# An antibody Fv against an RsaL-like HTH domain-containing protein

The starting design is a 220-residue antibody Fv that sits across an arginine-rich surface of an RsaL-like HTH domain-containing protein from Pseudogulbenkiania sp.

Target sequence: MSDQHQHRRTLFVAGDMRALRRSMGLNQADFWGAVSITQSAGSRYESGRRTPQPILELVRLIHVEGIKLAQLQREHVLEEMREAA

Starting design: VH: DVQLQESGPSLVKPSQTLSLTCSVTGDSITGDSWSWIRKFPGNRLEYMGYVRHSGNIYYNPSLKSRISITRDTSKNQYYLDLNSVTTEDTATYYCANYGGDYWGQGTLVTVSA VL: DIVLTQSPATLSVTPGNSVSLSCRASQSVSDDLHWYQQKSHESPRLLIKFASQLESGIPSRFSGSGSGTDFTLSINSVETEDFGMYFCQQSLTKLVTFGGGTKLEIK

Folding the sequences together gives this model.
């Protein structure tokens, strides 16, 4: 668990998105799709194209840190913020 | 529309330095990784080296003492220097992005006395 | 160094027939294997990336398969524009290497 998490962090810090994806057993469509990136764009990032910083941050949050975007209750959180204001 | 164009001499004498320029248009060179590749007579391809978007460089070990790859981001160009050439360095030289999506037309360089 | 061995060295085919080109790696390259076409007096053209990913603009009669050490480029119903050299390339290691090529020629 912590070893696998540390391994993913190591690959991410090295900038090795392909190795990170492979360590997770994901194909390109699933890995990049989780951060709203097409398979073809992801293939270019894995082939030496610079990955834009916002996309790198999403990869870190979702794939390295394990945040589940699809499980966030975005509408509920926004309503609570308005009521607290 | 990304385009690459090699430029430099077509004839170089043995022991001299072969210097080539790749001019990139349609995209910034800081957004990709860039390679030099050569094709010898007889259709053998050799990957000479590349510079990553980060600025990190890799050289083929068979060329490591003789090769230099540099870039000038203000001119959107990257360069090959190959020192101490021999007739064995006669080849068509290509610039390309590392992923292989874009290639220059290639330039034939002949090393001859 | 990872050596890529392509076979056959020359493949003669009548247009309309299908062919398969082989690339074998001296050690596993996972799926970091790519296929290029090069016609006479042209630059290489990327066909297949990562063993099986057809590049944009490449006709669907081209396909790639394999992983590890054994890879195949298939051309379904060869057309006259397909004749030329085909190279495989691995990018698993920092030292990128090419295969020796297969010449596809008209029978």
């Amino acid at each position: 668990m912590s070893d696998q998490h540390q391994h993913r962090r190591t690959l991410f810090v090295a900038g090795d998105m392909r190795a990170l994806r492979r360590s997770m057993g994901l194909n390109q469509a699933d890995f990049w799709g989780a951060v709203s990136i097409t398979q073809s764009a992801g293939s270019r990032y894995e082939s030496g194209r610079r990955t834009p910083q916002p996309i790198l941050e999403l990869v870190r949050l979702i794939h390295v840190e394990g945040i589940k975007l699809a499980q966030l209750q975005r509408e509920h959180v926004l309503e609570e913020m308005r009521e607290a204001a | 529309d990304v385009q690459l164009q090699e430029s430099g001499p077509s004839l170089v004498k043995p022991s001299q330095t072969l210097s080539l320029t790749c001019s990139v248009t349609g995209d910034s060179i800081t957004g990709d990784s860039w390679s030099w590749i050569r094709k010898f007579p007889g259709n053998r391809l050799e990957y000479m080296g590349y510079v990553r978007h980060s600025g990190n460089i890799y050289y083929n070990p068979s060329l490591k003492s003789r090769i230099s790859i540099t870039r000038d981001t203000s001119k959107n160009q990257y360069y090959l220097d190959l020192n101490s050439v021999t007739t064995e360095d006669t080849a068509t030289y290509y610039c390309a992005n590392y992923g292989g999506d874009y290639w220059g037309q290639g330039t034939l360089v002949t090393v001859s006395a | 160094d990872i050596v890529l061995t392509q076979s056959p060295a020359t493949l003669s085919v009548t247009p309309g027939n299908s062919v398969s080109l082989s690339c074998r790696a001296s050690q596993s390259v996972s799926d970091d294997l790519h296929w290029y076409q090069q016609k006479s007096h042209e630059s290489p053209r990327l066909l297949i990336k990562f063993a099986s990913q057809l590049e944009s603009g490449i006709p669907s009669r081209f396909s790639g398969s394999g992983s590890g050490t054994d890879f195949t480029l298939s051309i379904n119903s060869v057309e006259t524009e397909d004749f030329g050299m085909y190279f495989c390339q691995q990018s698993l290691t920092k030292l990128v290497t090419f295969g020796g090529g297969t010449k596809l020629e008209i029978k």

Binder residues carry H: for the heavy chain or L: for the light chain, and target residues have no prefix. Numbering is sequential along each chain and follows no antibody scheme.

The heavy chain holds a helix end and the loop after it. H:G99, H:S33 and H:G31 make backbone-to-backbone hydrogen bonds with S47, G48 and R50, respectively. H:D27 and H:D32 form salt bridges with R49, while H:Y98 rests against S47 and H:H53 against R50. The light chain covers the helices: L:D31 and L:D32 pair with R18 and R22, L:F50 lies against R18, S43 and E46, and L:Q53 hydrogen-bonds to Q28, Q39 and S43.

All structures and binding effects here are computed estimates that await experimental confirmation.

1. With H:T30R + H:G31N + L:K49S, predicted affinity increases, and this variant becomes the running best. H:N31 keeps the backbone pairing with R50 and adds hydrogen bonds with R49 and R50. H:R30 and L:S49 only graze the target, like their predecessors, while the L:F50 contact with E46 and the L:Q53 bond to S43 drop out. The asparagine is the likeliest contributor, although its effect is not isolated.

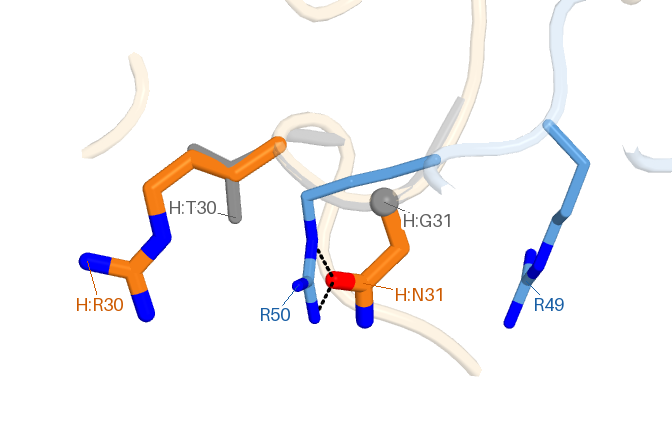
H:G31N and H:T30R near R49 and R50, with old side chains gray, new ones orange and target residues blue. In every panel, a dashed line is a polar contact in that particular model; the text goes by what most predictions agree on, which may be fewer bonds.

2. H:N31Q + L:L92Y underperforms the running best in silico. Neither new residue holds a steady contact, the bonds from position H:31 to R49 and R50 disappear, and the pose shifts. A salt bridge from H:D101 to R44 is also lost. Glutamine offers the same amide as asparagine, but its extra methylene may carry that group out of register.

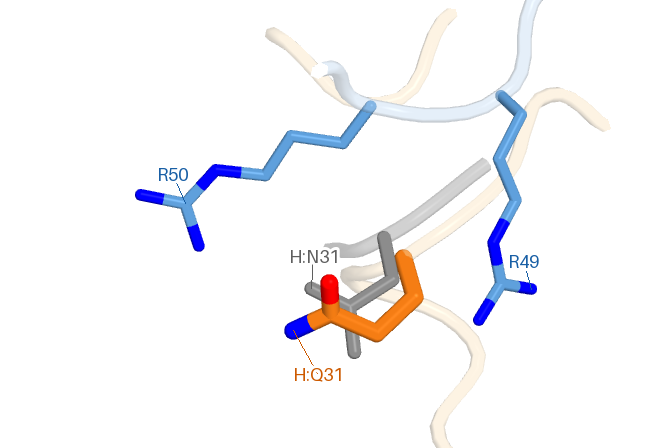
H:N31Q beside target residues R49 and R50.

3. Predicted binding is much weaker for H:S33Q + L:S30W + L:F50N + L:Q53L. The light chain finds new contacts: L:W30 against R22, L:N50 bonding to Q28 and S43, and L:L53 against Q39 and S40. However, H:Q33 gives up the backbone pairing with G48, H:G99 loses its pairing with S47, and H:N31 releases R49. The side-chain gains apparently cannot repay the disturbance along the target loop.

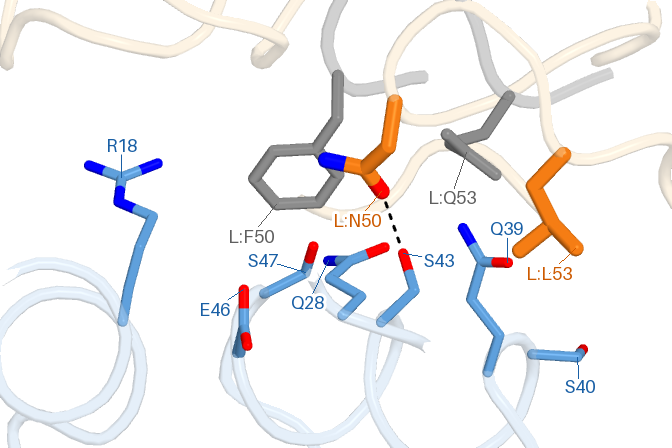
L:F50N and L:Q53L among target residues including Q28, Q39, S40 and S43.

4. H:D101N + L:F50L is predicted to be severely damaging. Asparagine is about the size of aspartate but neutral, so the R44 salt bridge goes. L:L50 leans on R18 where the phenyl ring lay against S43. The pose shifts, and R18 loses both its packing with L:D32 and its hydrogen bond to the L:S91 backbone. Either substitution could be responsible.

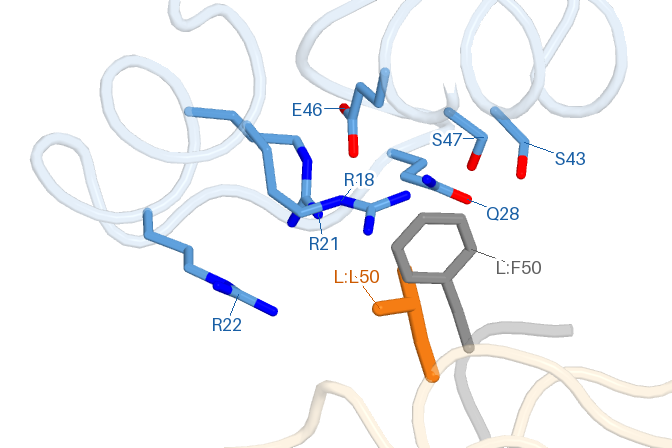
L:F50L with nearby target residues including R18, Q28 and S43.

5. With H:D27W + H:D32M + H:S33T + L:S91D, the modelled interface deteriorates sharply. No reliable binding position emerges, so only the old contacts can be read. H:D27 and H:D32 paired with R49, H:S33 bonded to G48, and the L:S91 backbone bonded to R18. Replacing the acidic partners of R49 with hydrophobic side chains is a plausible cause.

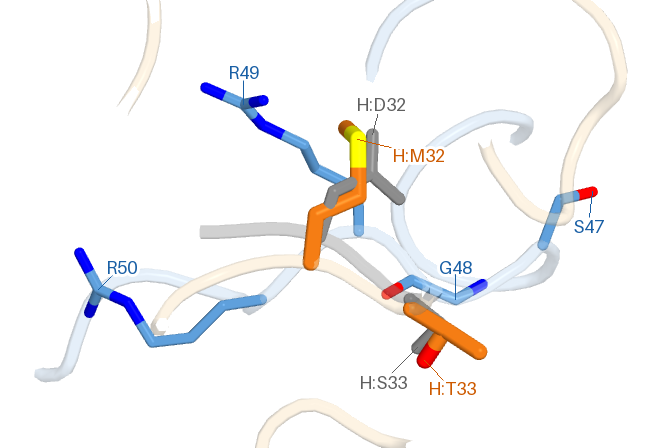
H:D32M and H:S33T near S47 through R50, with the variant superposed on the earlier design's pose.

6. Predicted affinity decreases with H:G99P + L:S30R. Proline has no amide hydrogen and restricts the backbone, which may explain why the glycine's bond to S47 vanishes. L:R30 brings a positive charge close to R22, where serine made only a glancing contact. Elsewhere, L:D32 packing and the L:S91 bond at R18 are lost, as is L:F50 packing against S43.

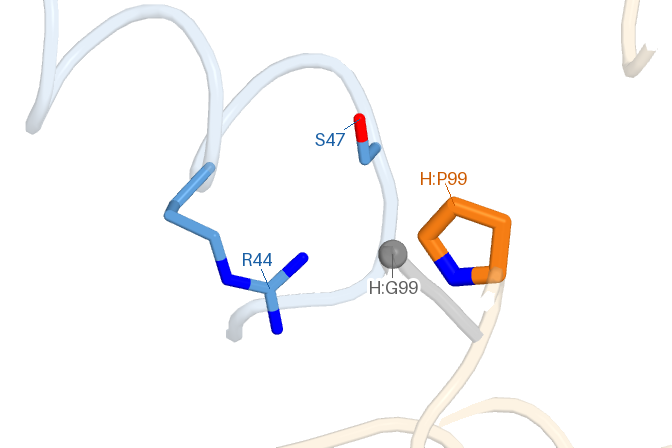
H:G99P next to target residues R44 and S47.

7. H:R30T + H:N31S + L:E55N gives weaker predicted binding. H:S31 preserves the backbone pairing with R50 but lacks the additional hydrogen bonds of asparagine. Position H:30 only brushes R50 with either side chain. L:N55 forfeits a salt bridge that the glutamate makes with R44 in the running best, so the cost may come from either chain.

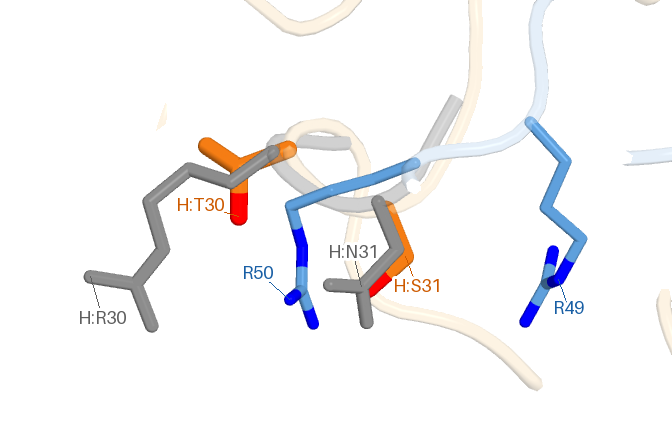
H:N31S and H:R30T beside target residues R49 and R50.

8. H:S33R + L:D32S + L:S49G + L:L92P underperforms by a wide margin in silico, and the complex cannot be placed with confidence. L:S49 and L:L92 were peripheral, whereas H:S33 fitted closely against G48 and L:D32 paired with R18 and R22. Crowding the target loop with an arginine while removing that carboxylate probably disrupts both ends of the interface.

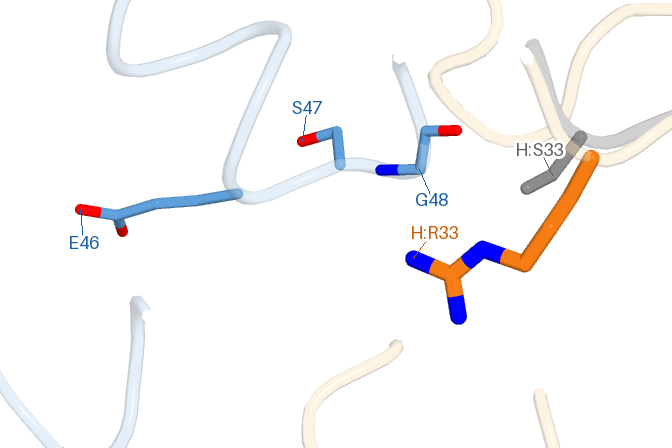
H:S33R near E46, S47 and G48, with the variant superposed on the earlier design's pose.

9. H:R30T + H:D101Y + L:S30R + L:L92Y is predicted to be advantageous, and all these substitutions pass into the running best. H:Y101 trades the R44 salt bridge for packing, a reasonable exchange because an aromatic ring can lie favorably against arginine. L:R30 now packs against R22 despite their like charges, while H:T30 and L:Y92 make only slight contact. Every substitution except H:D101Y has already appeared in a variant with weaker predicted binding. That points toward H:Y101, but the differing combinations leave the credit uncertain.

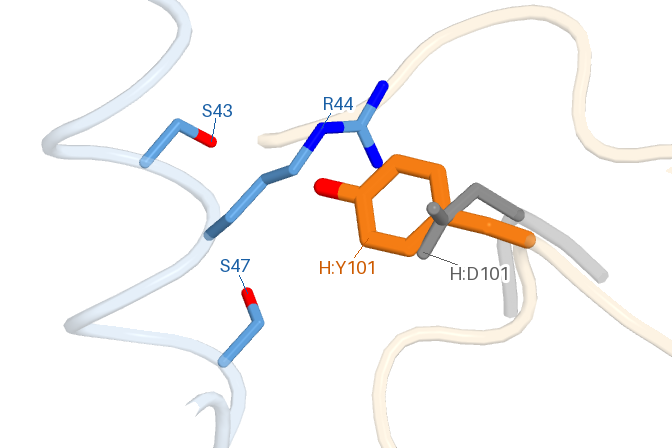
H:D101Y with target residues S43, R44 and S47.

10. For H:N31G + H:D32Q + H:H53N + H:Y101K, predicted affinity decreases steeply, and no dependable pose is found. The replaced side chains supplied a hydrogen bond and packing at R50, a salt bridge at R49 and packing at R44. Removing an acid and adding a lysine also makes the binder more positive, which probably suits this basic surface poorly.

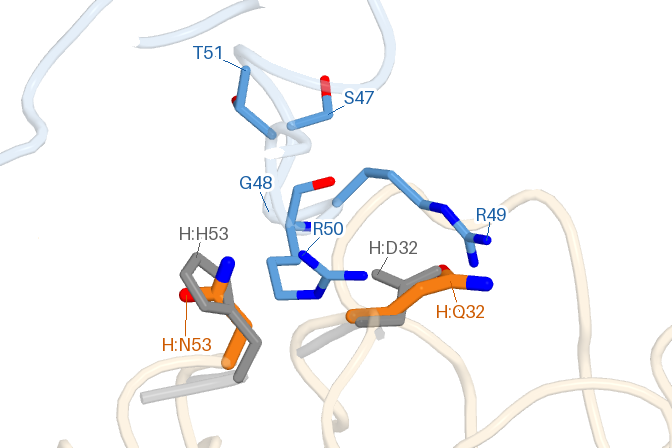
H:D32Q and H:H53N near S47 through T51, with the variant superposed on the earlier design's pose.

11. The modelled interface deteriorates with H:N31G + H:H53Y + H:Y101E. H:Y53 spreads over G48, R49 and R50, and H:E101 both packs against R44 and forms a salt bridge with it. H:G31 retains the backbone pairing with R50 but lacks the asparagine's extra bond. That loss, or the loss of the H:Y101 ring, may matter, but the contacts do not clearly explain the result.

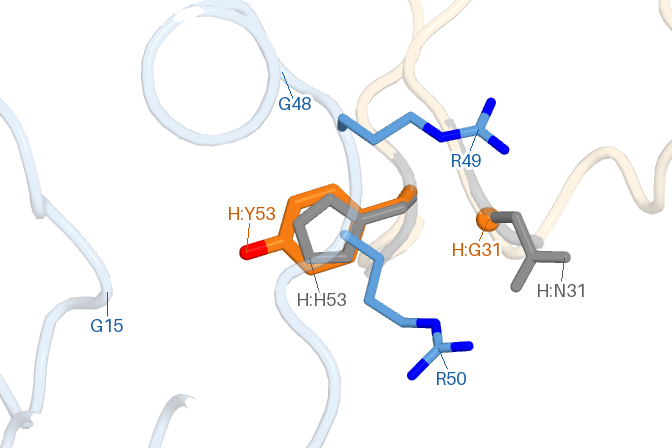
H:H53Y and H:N31G with target residues G15, G48, R49 and R50.

12. H:D32M + H:Y101K makes predicted binding far weaker and leaves the pose unresolved. Methionine cannot reproduce the aspartate's salt bridge with R49, and lysine would put a positive charge where tyrosine lay against R44. Both substitutions plausibly spoil the electrostatic match, and their effects cannot be separated.

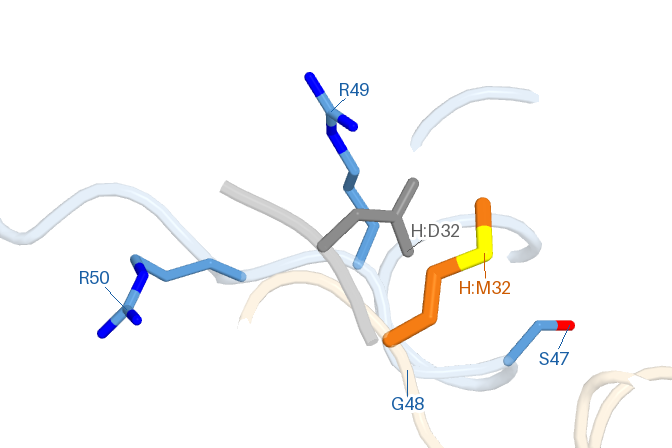
H:D32M alongside target residues S47 through R50.

13. H:N31Y + L:D31T + L:D32E is predicted to be strongly damaging. L:E32 keeps the aspartate's contacts with R18 and R22, but L:T31 loses the salt bridge to R22. H:Y31 retains the backbone pairing with R50 and replaces the asparagine's extra bond with packing. L:R30 also comes away from R22, and L:Q53 from Q28. The lost polar contacts look a likelier cause than the longer acid.

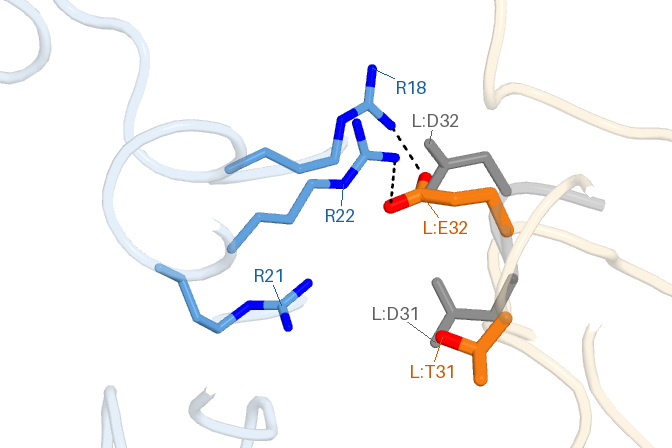
L:D32E and L:D31T facing target residues R18, R21 and R22.

14. L:S49K + L:E55Q outperforms the running best in silico and replaces it. The framework lysine of the starting design returns, now hydrogen-bonding to S47, whereas serine only skimmed S43. L:E55 has no steady target contact in this background, and neither does L:Q55, so neutralizing it sacrifices no salt bridge. L:F50 gains packing against Q28, and the L:Y92 backbone bonds to R18, suggesting that the light chain seats more closely.

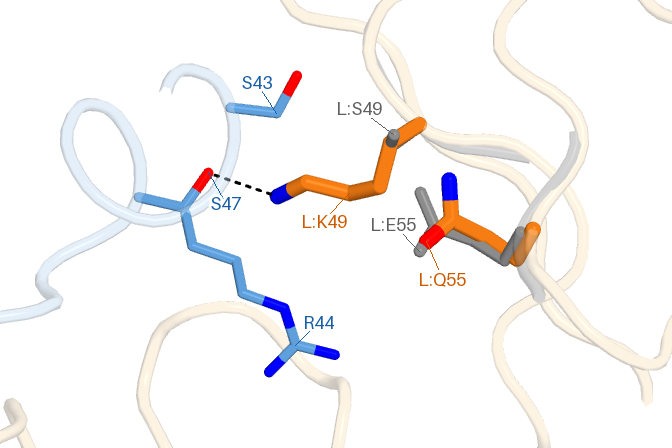
L:S49K and L:E55Q near target residues S43, R44 and S47.

15. With L:D31L + L:F50M, predicted affinity decreases greatly. Leucine loses the salt bridge to R22 and finds no lasting contact in exchange. Methionine only grazes R18, R21 and Q28, where phenylalanine packed against Q28 and S43, and the L:Y92 bond to R18 also goes. A flexible side chain seems a poor stand-in for the flat ring, although the missing charge may matter as much.

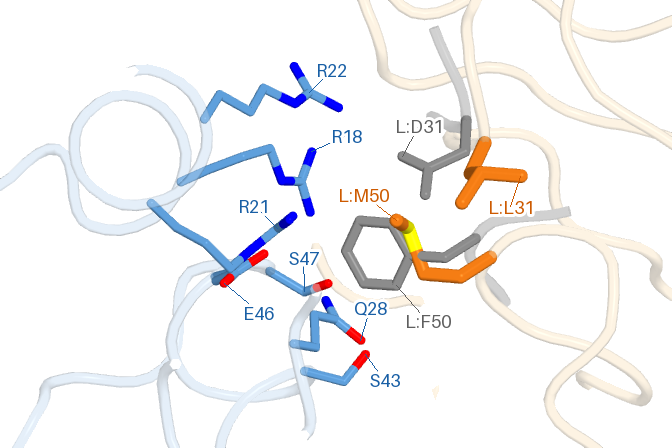
L:F50M and L:D31L among target residues including R18, R22, Q28 and S43.

16. H:D27S + L:Y92K underperforms heavily in silico. Serine releases R49, the pose shifts, and H:D32 loses its own salt bridge to that arginine. The L:K92 backbone bonds to target N27 in place of R18. L:D31 and L:F50 pick up contacts with R18, but L:R30 and L:D32 lose packing. The wider rearrangement suggests that the acids around R49 may help fix the orientation of the Fv.

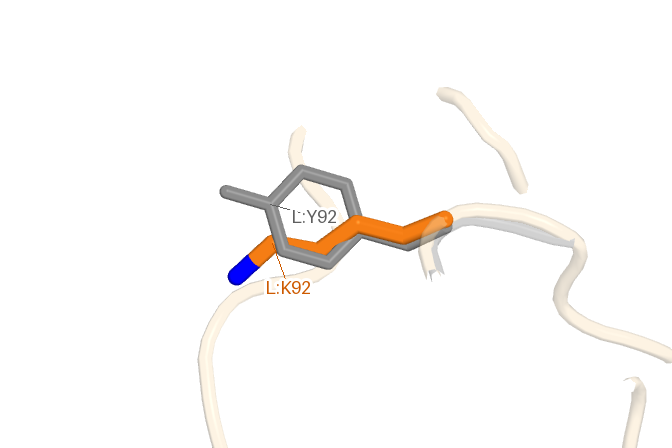
L:Y92K, with the old binder superposed on the new pose and no target residue near enough to draw.

17. Predicted binding is much weaker with H:D32Y + H:Y101W + L:D32G + L:Y92T, and no trustworthy pose is obtained. The replaced aspartates served R49 on the heavy-chain side and R18 and R22 on the light-chain side. Their loss is the simplest explanation, so this variant says little about tryptophan against R44 or threonine near R18.

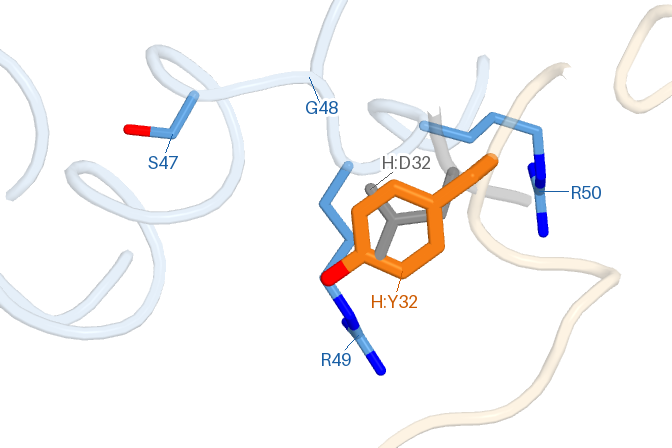
H:D32Y beside target residues S47 through R50.

18. With H:N31S + H:D32A + H:S33T + H:Y101E, the modelled interface deteriorates severely. H:T33 preserves the serine's contacts with G48, and H:S31 keeps only the backbone pairing with R50. H:A32 loses both packing and the salt bridge at R49, while H:E101 scarcely reaches R44. The H:Y102 bond to R44, L:F50 packing against Q28 and the L:Y92 bond to R18 also disappear. Backbone pairing with the loop seems insufficient without the surrounding side-chain contacts.

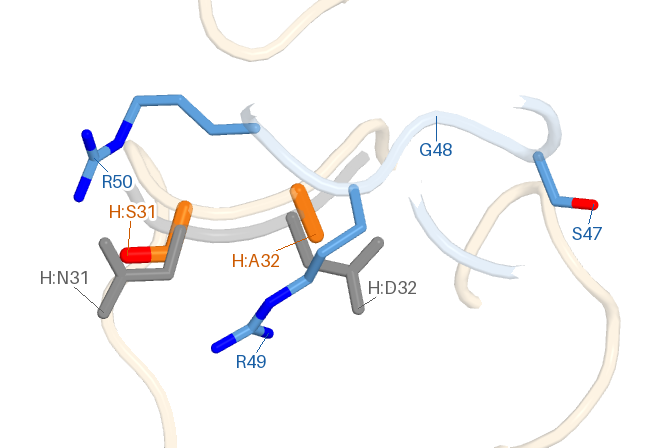
H:D32A and H:N31S along target residues S47 through R50.

The overall best is variant 14, which differs from the start by H:G31N + H:D101Y + L:S30R + L:E55Q + L:L92Y. Its predicted binding is far stronger than that of the starting design, and its interface is modelled with confidence.

Final design: VH: DVQLQESGPSLVKPSQTLSLTCSVTGDSITNDSWSWIRKFPGNRLEYMGYVRHSGNIYYNPSLKSRISITRDTSKNQYYLDLNSVTTEDTATYYCANYGGYYWGQGTLVTVSA VL: DIVLTQSPATLSVTPGNSVSLSCRASQSVRDDLHWYQQKSHESPRLLIKFASQLQSGIPSRFSGSGSGTDFTLSINSVETEDFGMYFCQQSYTKLVTFGGGTKLEIK

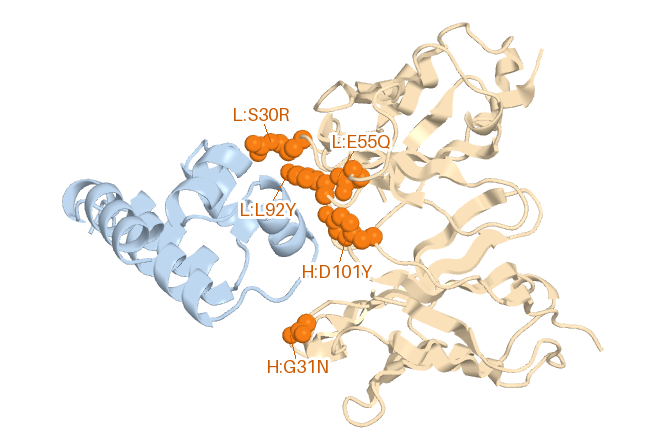
The whole final complex, with the target pale blue, the binder pale orange and side chains that differ from the start as orange spheres.

Against this target, the predictions favor carboxylates facing the arginines at both ends of the site: H:D27 and H:D32 at R49, L:D31 at R22, and L:D32 at R18 and R22. Every variant that replaces one of them has much weaker predicted binding, though always alongside other substitutions. R44 appears not to need an acid, and is well served by aromatic packing from H:Y101 and a hydrogen bond from H:Y102.

Along S47 through R50, the models favor compact residues that preserve backbone hydrogen bonds, namely H:G99, H:S33 and H:N31, with H:Y98 and H:H53 packing alongside. Over the helices they favor the ring of L:F50, polar side chains at L:K49 and L:Q53, and backbone bonds from L:S91 and L:Y92 to R18. They argue against removing the acids that face R18, R22 and R49, bulk at H:31 or H:33, proline at H:99, lysine at H:101, and the non-aromatic replacements tried at L:50.